Interviewer: How does a binder grip a site where greasy and aromatic side chains lie among positively charged arginines? That is the problem posed by this maltose/galactoside acetyltransferase domain-containing protein from Bacteroidales.

The target: MRNIYLLLYYGFARYLPSSYAPVVGKPSNAIRIFLVKRIFKSCGKISTIDRLAYFGNGKDLEIGDYSGIGERCVVPKNTIIGKYVMMASDVHIVQNNHNYHDTSVPMCFQGSSSKVPQTIIEDDCWIGTRVIMTPGRHIKKGSIIAAGTVLTKDFEEYSIVGGNPAHLIKKRNKL

The starting minibinder: GELEFVHMPTRHIIRKNDDGTYLVTQEPPDGEPVDVDVTEEMLELFLKLGPPAFYEEWVRRLRQ

Computed backbone of the complex, before any changes:
């Protein structure tokens, strides 16, 4: 019956008020969470599924305790989100790259990779607003991805990362 | 035949499959299409929650 919940999510629930809207936000958030628990592969105690969140069919998506998907985020259907992940608004995770290596054919006729690389966001990560990620990023435990970052490669755990293209700003204090 | 509903920002395109089930393609404006296979009962429930005109058009054009 997963498919009826997809119809209800994309047909109605994603358009309900923001999870943080006064009075109506908590019920709206609760409705979206109810549906995604019946759509996603695995769910913990989700904090937020905000307005206009997109996750394709969510078939292989996993999300852990006290994590959320922000307003207008685009998250691939197979993304793994750990515990205590804060995902701000307008985060965009690209699913596939377009093929481009054959210079004898226009790129628009080369298609895209058919396989969606899996994005993994480990525990205790903070993904800032308007972060864009290239496909298949592995965001390691304790990372902070500053707002507006274009994340083009992976970094060590407990890294603070920013910029376009992304670079290490500094490491978090482990202690 | 197919039906297209343009109410609500998600566009819905409905096609009846050979086995009497339906393929619904949901096209949100901000993402890739999502294909959803549903039984007639599930589709009926979904359409009854929306504008009556869409339910009535489905009955008229595809349910036969």
């Amino acid at each position: 019956m997963r498919n009826i919940y997809l119809l209800l999510y994309y047909g109605f629930a994603r358009y309900l008020p923001s999870s943080y809207a006064p009075v109506v936000g908590k019920p709206s958030n609760a409705i979206r969470i109810f549906l995604v628990k019946r759509i996603f592969k695995s769910c913990g105690k989700i904090s937020t599924i905000d307005r206009l969140a997109y996750f394709g069919n969510g078939k292989d998506l996993e999300i852990g305790d006290y994590s959320g998907i922000g307003e207008r985020c685009v998250v691939p259907k197979n993304t793994i989100i750990g515990k205590y992940v804060m995902m701000a608004s307008d985060v965009h995770i690209v699913q596939n790259n377009h093929n481009y290596h054959d210079t004898s054919v226009p790129m628009c006729f080369q298609g895209s990779s058919s396989k969606v690389p899996q994005t993994i966001i480990e525990d205790d990560c903070w993904i800032g607003t308007r972060v864009i990620m290239t496909p298949g990023r592995h965001i390691k435990k304790g990372s902070i991805i500053a707002a507006g970052t274009v994340l083009t490669k992976d970094f060590e755990e407990y890294s603070i990362v920013g910029g376009n293209p992304a670079h290490l700003i500094k490491k978090r204090n482990k202690l | 035949g197919e039906l297209e509903f343009v109410h609500m920002p998600t566009r819905h395109i409905i096609r009846k499959n050979d086995d009497g089930t339906y393929l619904v393609t949901q096209e949100p404006p901000d993402g890739e299409p999502v294909d959803v296979d549903v039984t007639e009962e599930m589709l009926e429930l979904f359409l009854k929650l929306g504008p009556p005109a869409f339910y009535e058009e489905w009955v008229r054009r595809l349910r036969q």

Designer: Every structure and binding effect here is inferred by computation, not measured. Each candidate carries changes to the binder and is compared with the template, the best design so far.

Interviewer: What does Gly31→Arg do?

Designer: This loop glycine only grazes target Tyr54. With arginine, predicted affinity is higher, and the candidate becomes the template. Arg31 lies against target Tyr54 and Val74, and binder Val34 also reaches that tyrosine. The added packing apparently outweighs repulsion from target Arg14, which loses its salt bridge to binder Asp30.

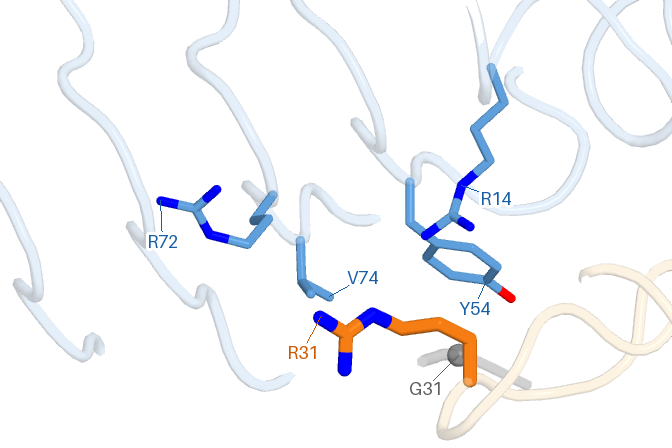
Gly31→Arg near target Arg14, Tyr54 and Val74, with the old side chain gray, the new orange and target residues blue. Throughout, dashed lines are the polar contacts of just the one model drawn; the text follows the consensus of the predictions, so the two can differ.

Interviewer: And Pro28→Ile, Arg31→Pro and Phe46→Ile?

Designer: Loop residue Pro28 touches target Tyr10 and Tyr54, Arg31 has the contacts just described, and helical Phe46 covers target Leu7, Gly11 and Phe12. The predicted loss is large. No reliable binding arrangement emerges, so the cause cannot be narrowed to one change.

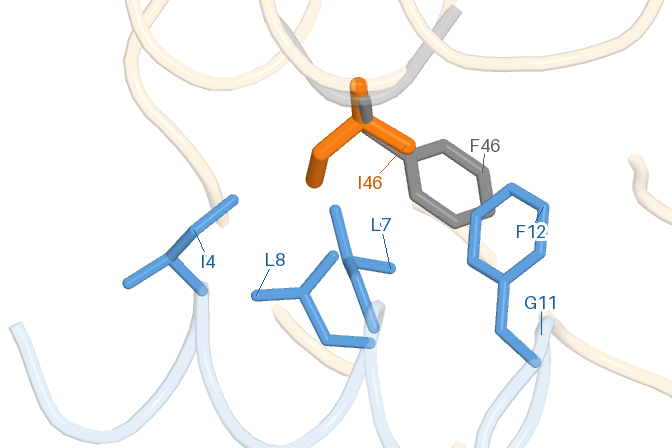
Phe46→Ile, overlaid on the earlier pose, near target Leu7, Gly11 and Phe12.

Interviewer: What about Thr10→Lys, Glu32→Gln and Pro33→Gln?

Designer: Strand residue Thr10 hydrogen-bonds to target Tyr15 and the backbone of target Tyr10. Glu32's backbone bonds to target Tyr54, which Pro33 brushes. Predicted affinity is far lower, with no dependable pose. Losing threonine's bonds may matter, but that change isn't isolated.

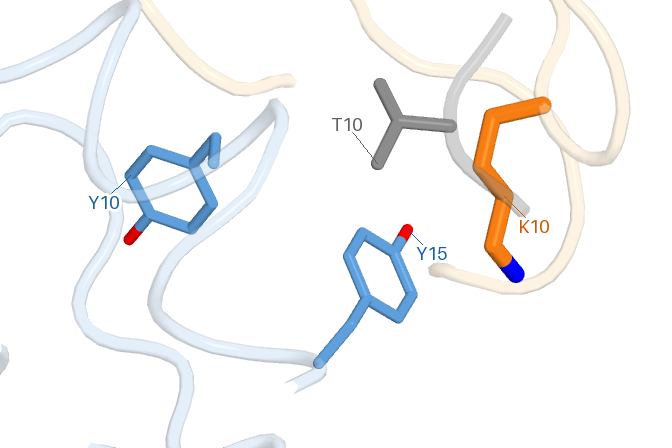
Thr10→Lys beside target Tyr10 and Tyr15.

Interviewer: Val34→Asn with Asp37→His?

Designer: Both sit on the fourth strand. Val34 nestles against target Tyr10, Tyr54, Gly56 and Asn57, while Asp37's backbone bonds to target Asn3. A large predicted loss follows. His37 keeps the backbone bond, but Asn34 retains only target Gly56, and binder Pro28 loses both tyrosine contacts. A polar amide probably suits this aromatic patch poorly.

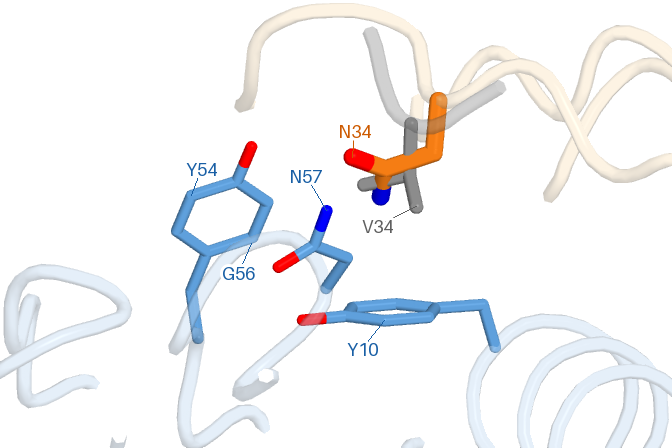
Val34→Asn among target Tyr10, Tyr54, Gly56 and Asn57.

Interviewer: How do Thr10→Ile, Arg31→Glu and Val36→Ser fare?

Designer: Thr10 supplies two hydrogen bonds, Arg31 covers target Tyr54 and Val74, and strand residue Val36 meets target Asn3, Leu6 and Leu7. Predicted affinity is lower. Glu31 forms a salt bridge with target Arg14 but leaves the valine, Ile10 lacks both bonds, and Ser36 loses target Leu6. The charge pair seemingly cannot repay those costs.

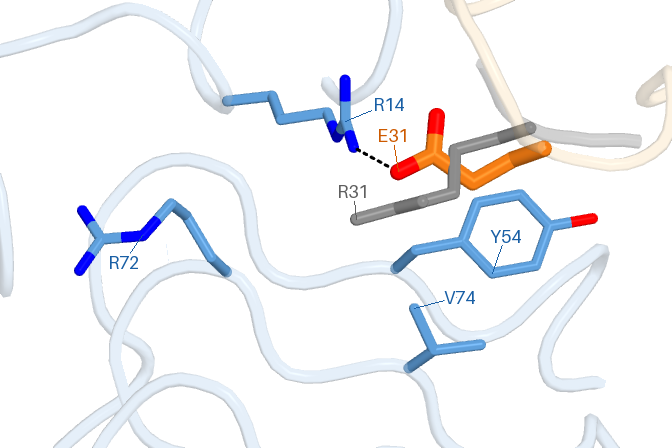
Arg31→Glu near target Arg14, Tyr54 and Val74.

Interviewer: Take Arg31→Gly, Met42→Glu and Ala53→Glu.

Designer: Arg31 rests on target Tyr54 and Val74, helical Met42 touches target Met1 and Ile4, and Ala53 has no lasting contact. Predicted affinity is essentially unchanged, so the template stays. Gly31 gives up packing, while Glu42 pairs with target Arg2 and binder Met8 gains contacts. These effects may cancel.

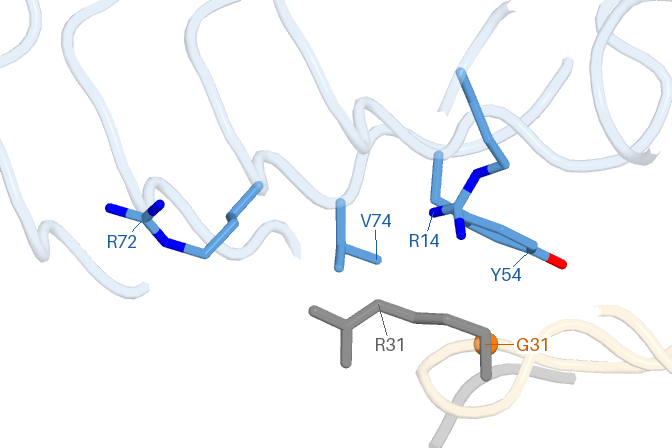
Arg31→Gly beside target Tyr54 and Val74.

Interviewer: What of His7→Ser and Pro28→Trp?

Designer: His7, on the first strand, skims target Gly11 and Phe12, and Pro28 sits against target Tyr10 and Tyr54. The pair brings a large predicted loss. Trp28 reaches both tyrosines, but the binder shifts, and its Thr10 and Gln26 lose their bonds to the target backbone. The bulky ring may force that movement.

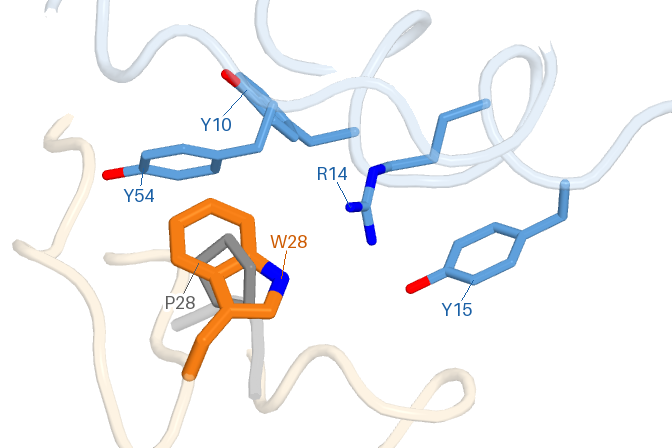
Pro28→Trp near target Tyr10 and Tyr54, with the old binder overlaid on the new pose.

Interviewer: And Arg31→Met with Met42→Asp?

Designer: Arg31 touches target Tyr54 and Val74, and Met42 touches target Met1 and Ile4. This is a predicted gain, and both changes enter the template. Met31 keeps the packing without repelling target Arg14. Asp42 forms a salt bridge with target Arg2 and, now joined by binder Leu45, contacts target Ile4. Either change could be responsible.

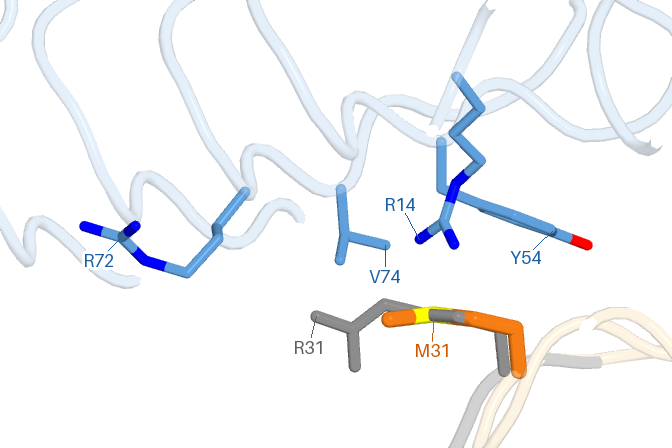
Arg31→Met near target Arg14, Tyr54 and Val74.

Interviewer: What happens with His12→Phe, Asn17→Arg and Met31→Arg?

Designer: On the second strand, His12 grazes target Gly11 and Asn17 has no stable contact. Met31 covers target Tyr54 and Val74. Predicted affinity is lower. The new phenylalanine settles on target Gly11, but binder Gln26 loses its bond to target Leu7, and Arg31 again sits near target Arg14. Both effects may contribute.

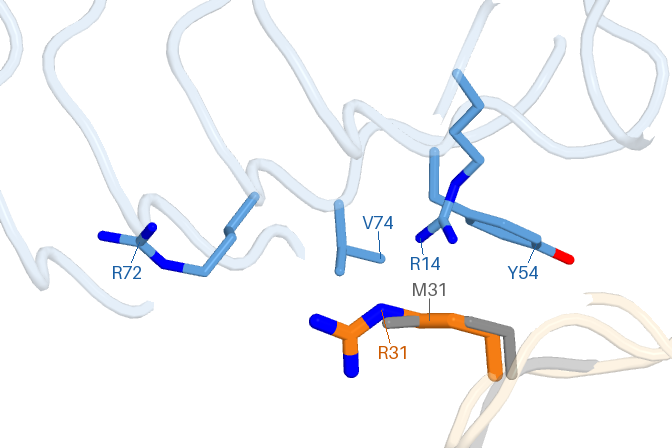
Met31→Arg beside target Arg14, Tyr54 and Val74.

Interviewer: Val34→Phe and Asp42→Glu?

Designer: Val34 contacts target Tyr10, Tyr54, Gly56 and Asn57, and Asp42 pairs with target Arg2. The result is a predicted loss. Phe34 misses target Tyr54, Glu42 makes no salt bridge, and binder Gln26 loses its hydrogen bond. Larger side chains seem to fit less well here.

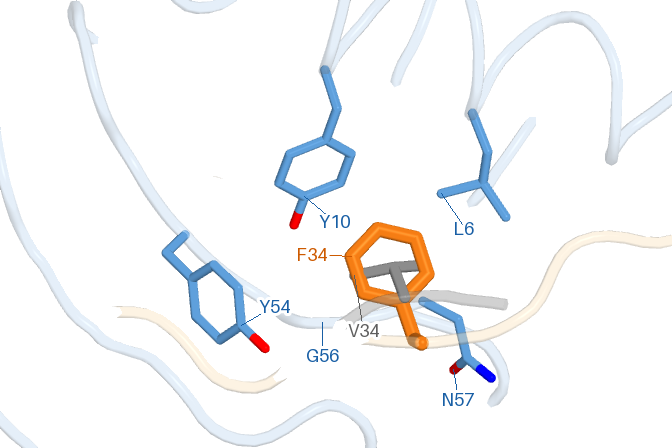
Val34→Phe among target Tyr10, Tyr54, Gly56 and Asn57.

Interviewer: How about His7→Val, Pro9→Ala and Met31→Arg?

Designer: In this template His7 touches target Phe12, loop residue Pro9 touches target Tyr15, and Met31 covers target Tyr54 and Val74. Predicted affinity is higher, and all three carry forward. Each replacement keeps those contacts, and binder Met8 gains target Tyr15. Perhaps the loop settles better, offsetting arginine's like charge, but no single change can be credited.

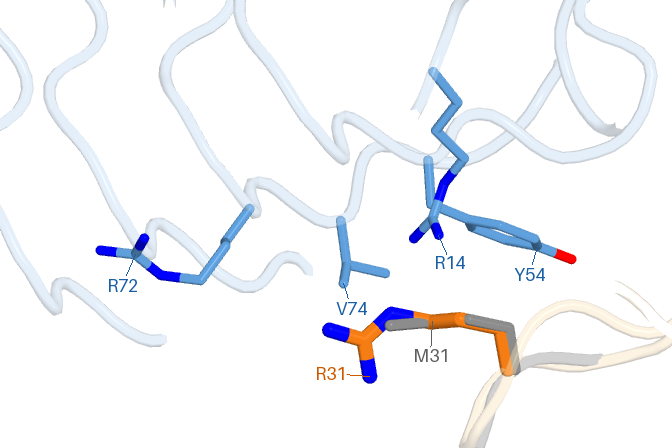
Met31→Arg with target Arg14, Tyr54, Arg72 and Val74.

Interviewer: Then Val7→His, Ala9→Gly and His12→Asn?

Designer: Val7 meets target Phe12, Ala9 meets target Tyr15, and His12 brushes target Gly11. Predicted affinity is much lower. His7 keeps its contact, Gly9 scarcely reaches the tyrosine, and Asn12 has no steady partner. Glycine may loosen the loop, though these small contact differences hardly explain so large an effect.

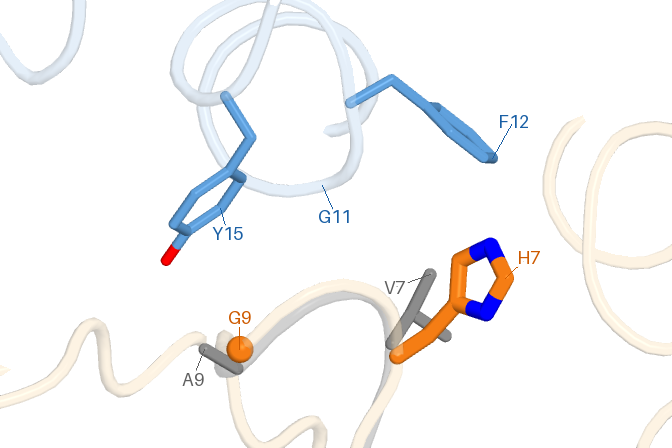
Val7→His and Ala9→Gly near target Gly11, Phe12 and Tyr15.

Interviewer: What do Gln26→Met, Asp42→Ala and Leu45→Glu give?

Designer: Strand residue Gln26 bonds to the backbone of target Leu7, Asp42 pairs with target Arg2, and helical Leu45 touches target Ile4. They give a large predicted loss. Met26 lies against target Leu6, Leu7 and Tyr10, but the hydrogen bond and salt bridge vanish, and Glu45 loses contact. Extra greasy surface apparently cannot replace those interactions.

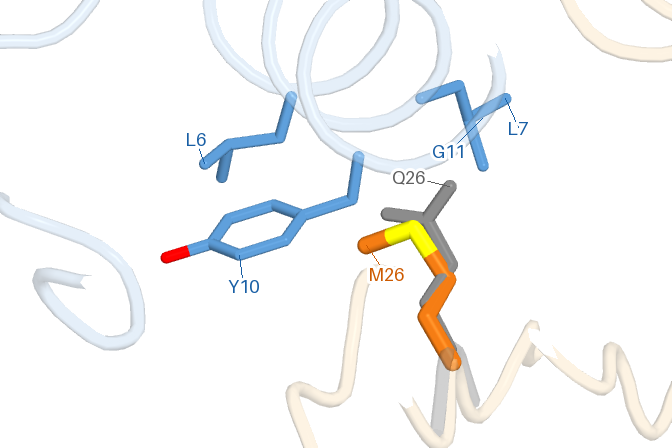
Gln26→Met beside target Leu6, Leu7 and Tyr10.

Interviewer: And Ala9→Leu, Val34→Leu and Asp42→Ala?

Designer: Ala9 touches target Tyr15, Val34 fits beside target Tyr10, Tyr54, Gly56 and Asn57, and Asp42 holds its salt bridge. Predicted affinity falls sharply. Leu9 keeps its contact, but Leu34 retains only target Tyr10, and Ala42 cannot pair with target Arg2. New polar contacts from binder Asp30 and Arg31 appear insufficient to compensate.

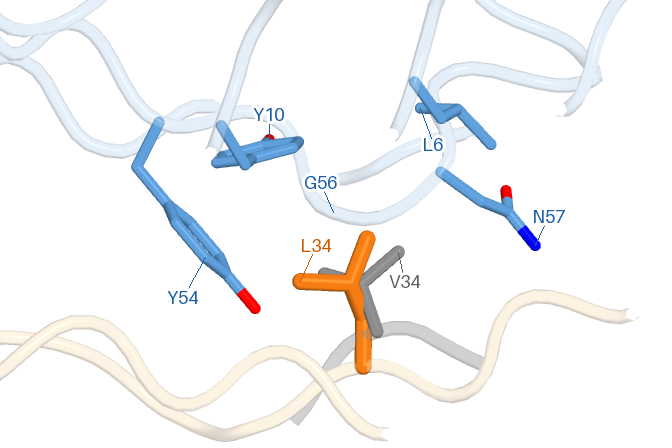
Val34→Leu among target Tyr10, Tyr54, Gly56 and Asn57.

Interviewer: Consider Pro29→Val, Glu32→Arg and Asp42→Trp.

Designer: Loop residue Pro29 skims target Arg14 and Tyr15, Glu32's backbone bonds to target Tyr54, and Asp42 pairs with target Arg2. The predicted loss is large, and the binder cannot be placed reliably. Removing two negative charges and adding a positive one may be unfavorable near the target's arginines.

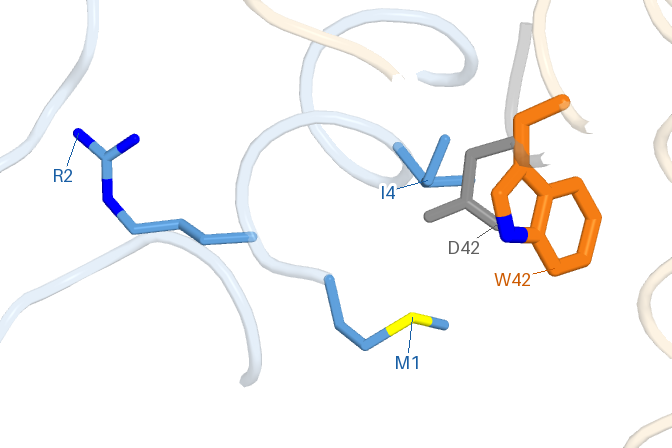
Asp42→Trp near target Met1, Arg2 and Ile4.

Interviewer: Asp42→Glu with Ala53→Glu?

Designer: Asp42 contacts target Arg2 and Ile4, while Ala53, on the second helix, has no steady partner. Predicted affinity is lower. Glu42 loses the salt bridge, binder Leu45 leaves target Ile4, and Glu53 remains unengaged. Glutamate makes that bridge in an earlier candidate, so its longer chain seems less dependable rather than incapable.

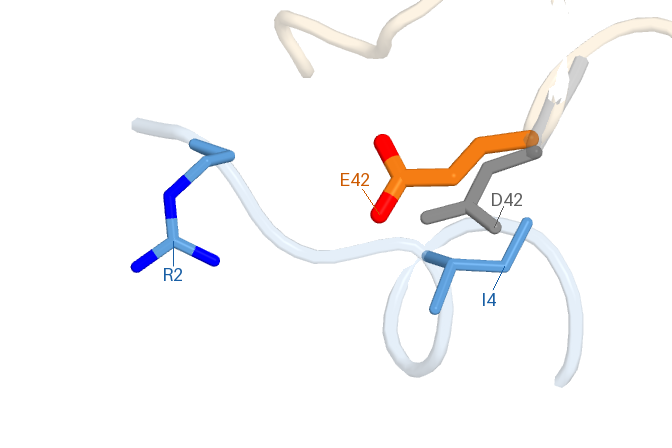
Asp42→Glu beside target Arg2 and Ile4.

Interviewer: What about Met8→Val and Pro29→Glu?

Designer: Loop residue Met8 spans target Phe12 and Tyr15, and Pro29 grazes target Arg14 and Tyr15. A large predicted loss results. Val8 keeps only the tyrosine, and Glu29 finds no salt bridge. Valine's shorter reach may contribute, even though binder Pro51 and Phe54 now touch target Phe12.

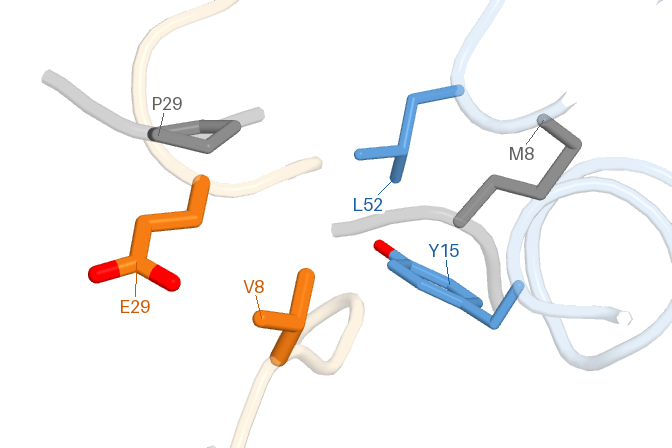
Met8→Val and Pro29→Glu with target Tyr15 and Leu52, the old binder overlaid on the new pose.

Interviewer: And Met8→Ile alone?

Designer: Met8 lies across those same two target rings. With isoleucine, predicted affinity is lower. Both contacts persist, and binder Val7 adds target Gly11, so the contacts don't explain it. Flexible, unbranched methionine may simply fit better.

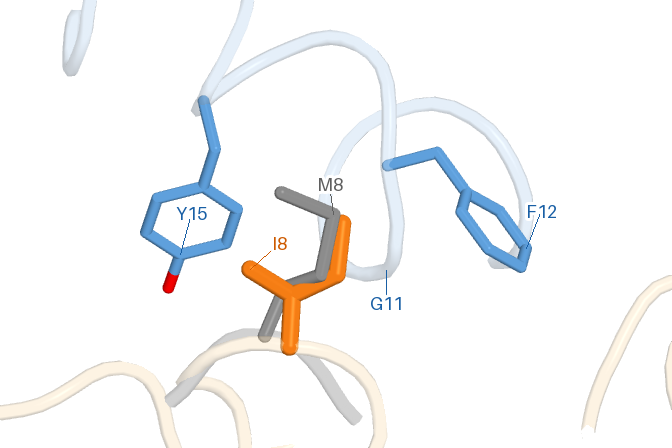
Met8→Ile near target Gly11, Phe12 and Tyr15.

Interviewer: What does Val38→Ala do?

Designer: Val38, on the fourth strand, sits against target Asn3 and Leu7. Trimming it causes a large predicted loss. Ala38 hardly reaches the leucine, and binder Leu45 loses target Ile4. Valine's two extra carbons probably fill a gap and support neighboring contacts.

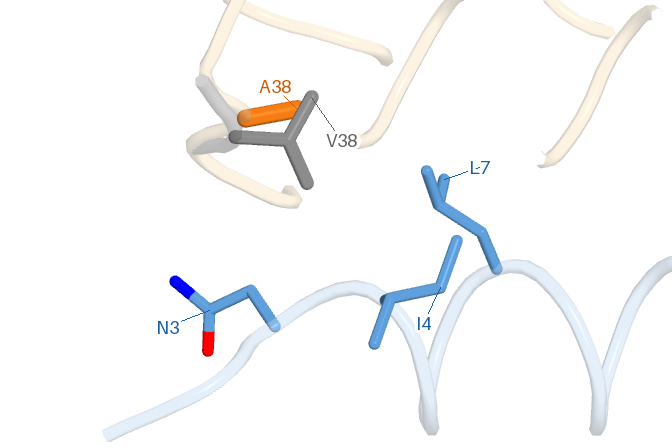
Val38→Ala beside target Asn3, Ile4 and Leu7.

Interviewer: Which design comes out best overall?

Designer: The template carrying His7→Val, Pro9→Ala, Gly31→Arg and Met42→Asp. Its predicted affinity is far higher than the starting design's, and its interface is modelled with confidence.

Its sequence: GELEFVVMATRHIIRKNDDGTYLVTQEPPDREPVDVDVTEEDLELFLKLGPPAFYEEWVRRLRQ

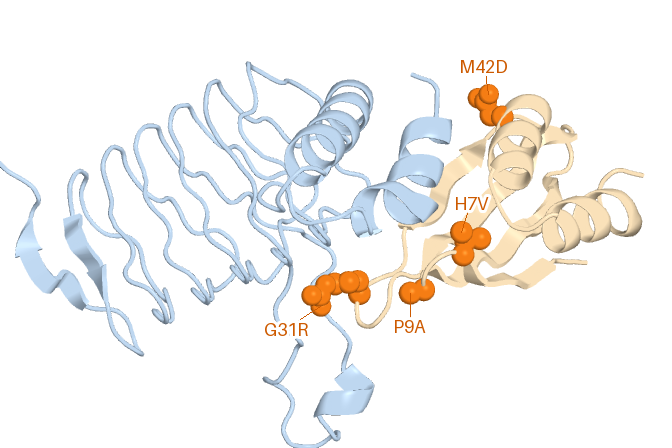
The final complex, with the target pale blue, the binder pale orange and side chains differing from the start as orange spheres.

Interviewer: So what does this target want from a binder?

Designer: The predictions favor closely fitted nonpolar cover along the target's helix. Binder Val24, Val36, Val38 and Phe46 surround target Leu7, and binder Leu45 meets target Ile4. Binder Val7, Met8, Phe46 and Leu49 cover target Phe12, while binder Met8 and Ala9 meet target Tyr15. Compact Pro28 and Val34 suit target Tyr10 and Tyr54. Single changes support methionine at binder position 8, valine at 38, and arginine over glycine at 31, where methionine packs similarly.

They also favor precise polar partners: binder Thr10 and Gln26 bonding to the target backbone, and binder Asp42 pairing with target Arg2. They argue against removing those partners, shrinking Val38, branching position 8, or putting bulk at 28 and bulk or polarity at 34. Much of that advice comes from combined changes, so it is less certain for any one position.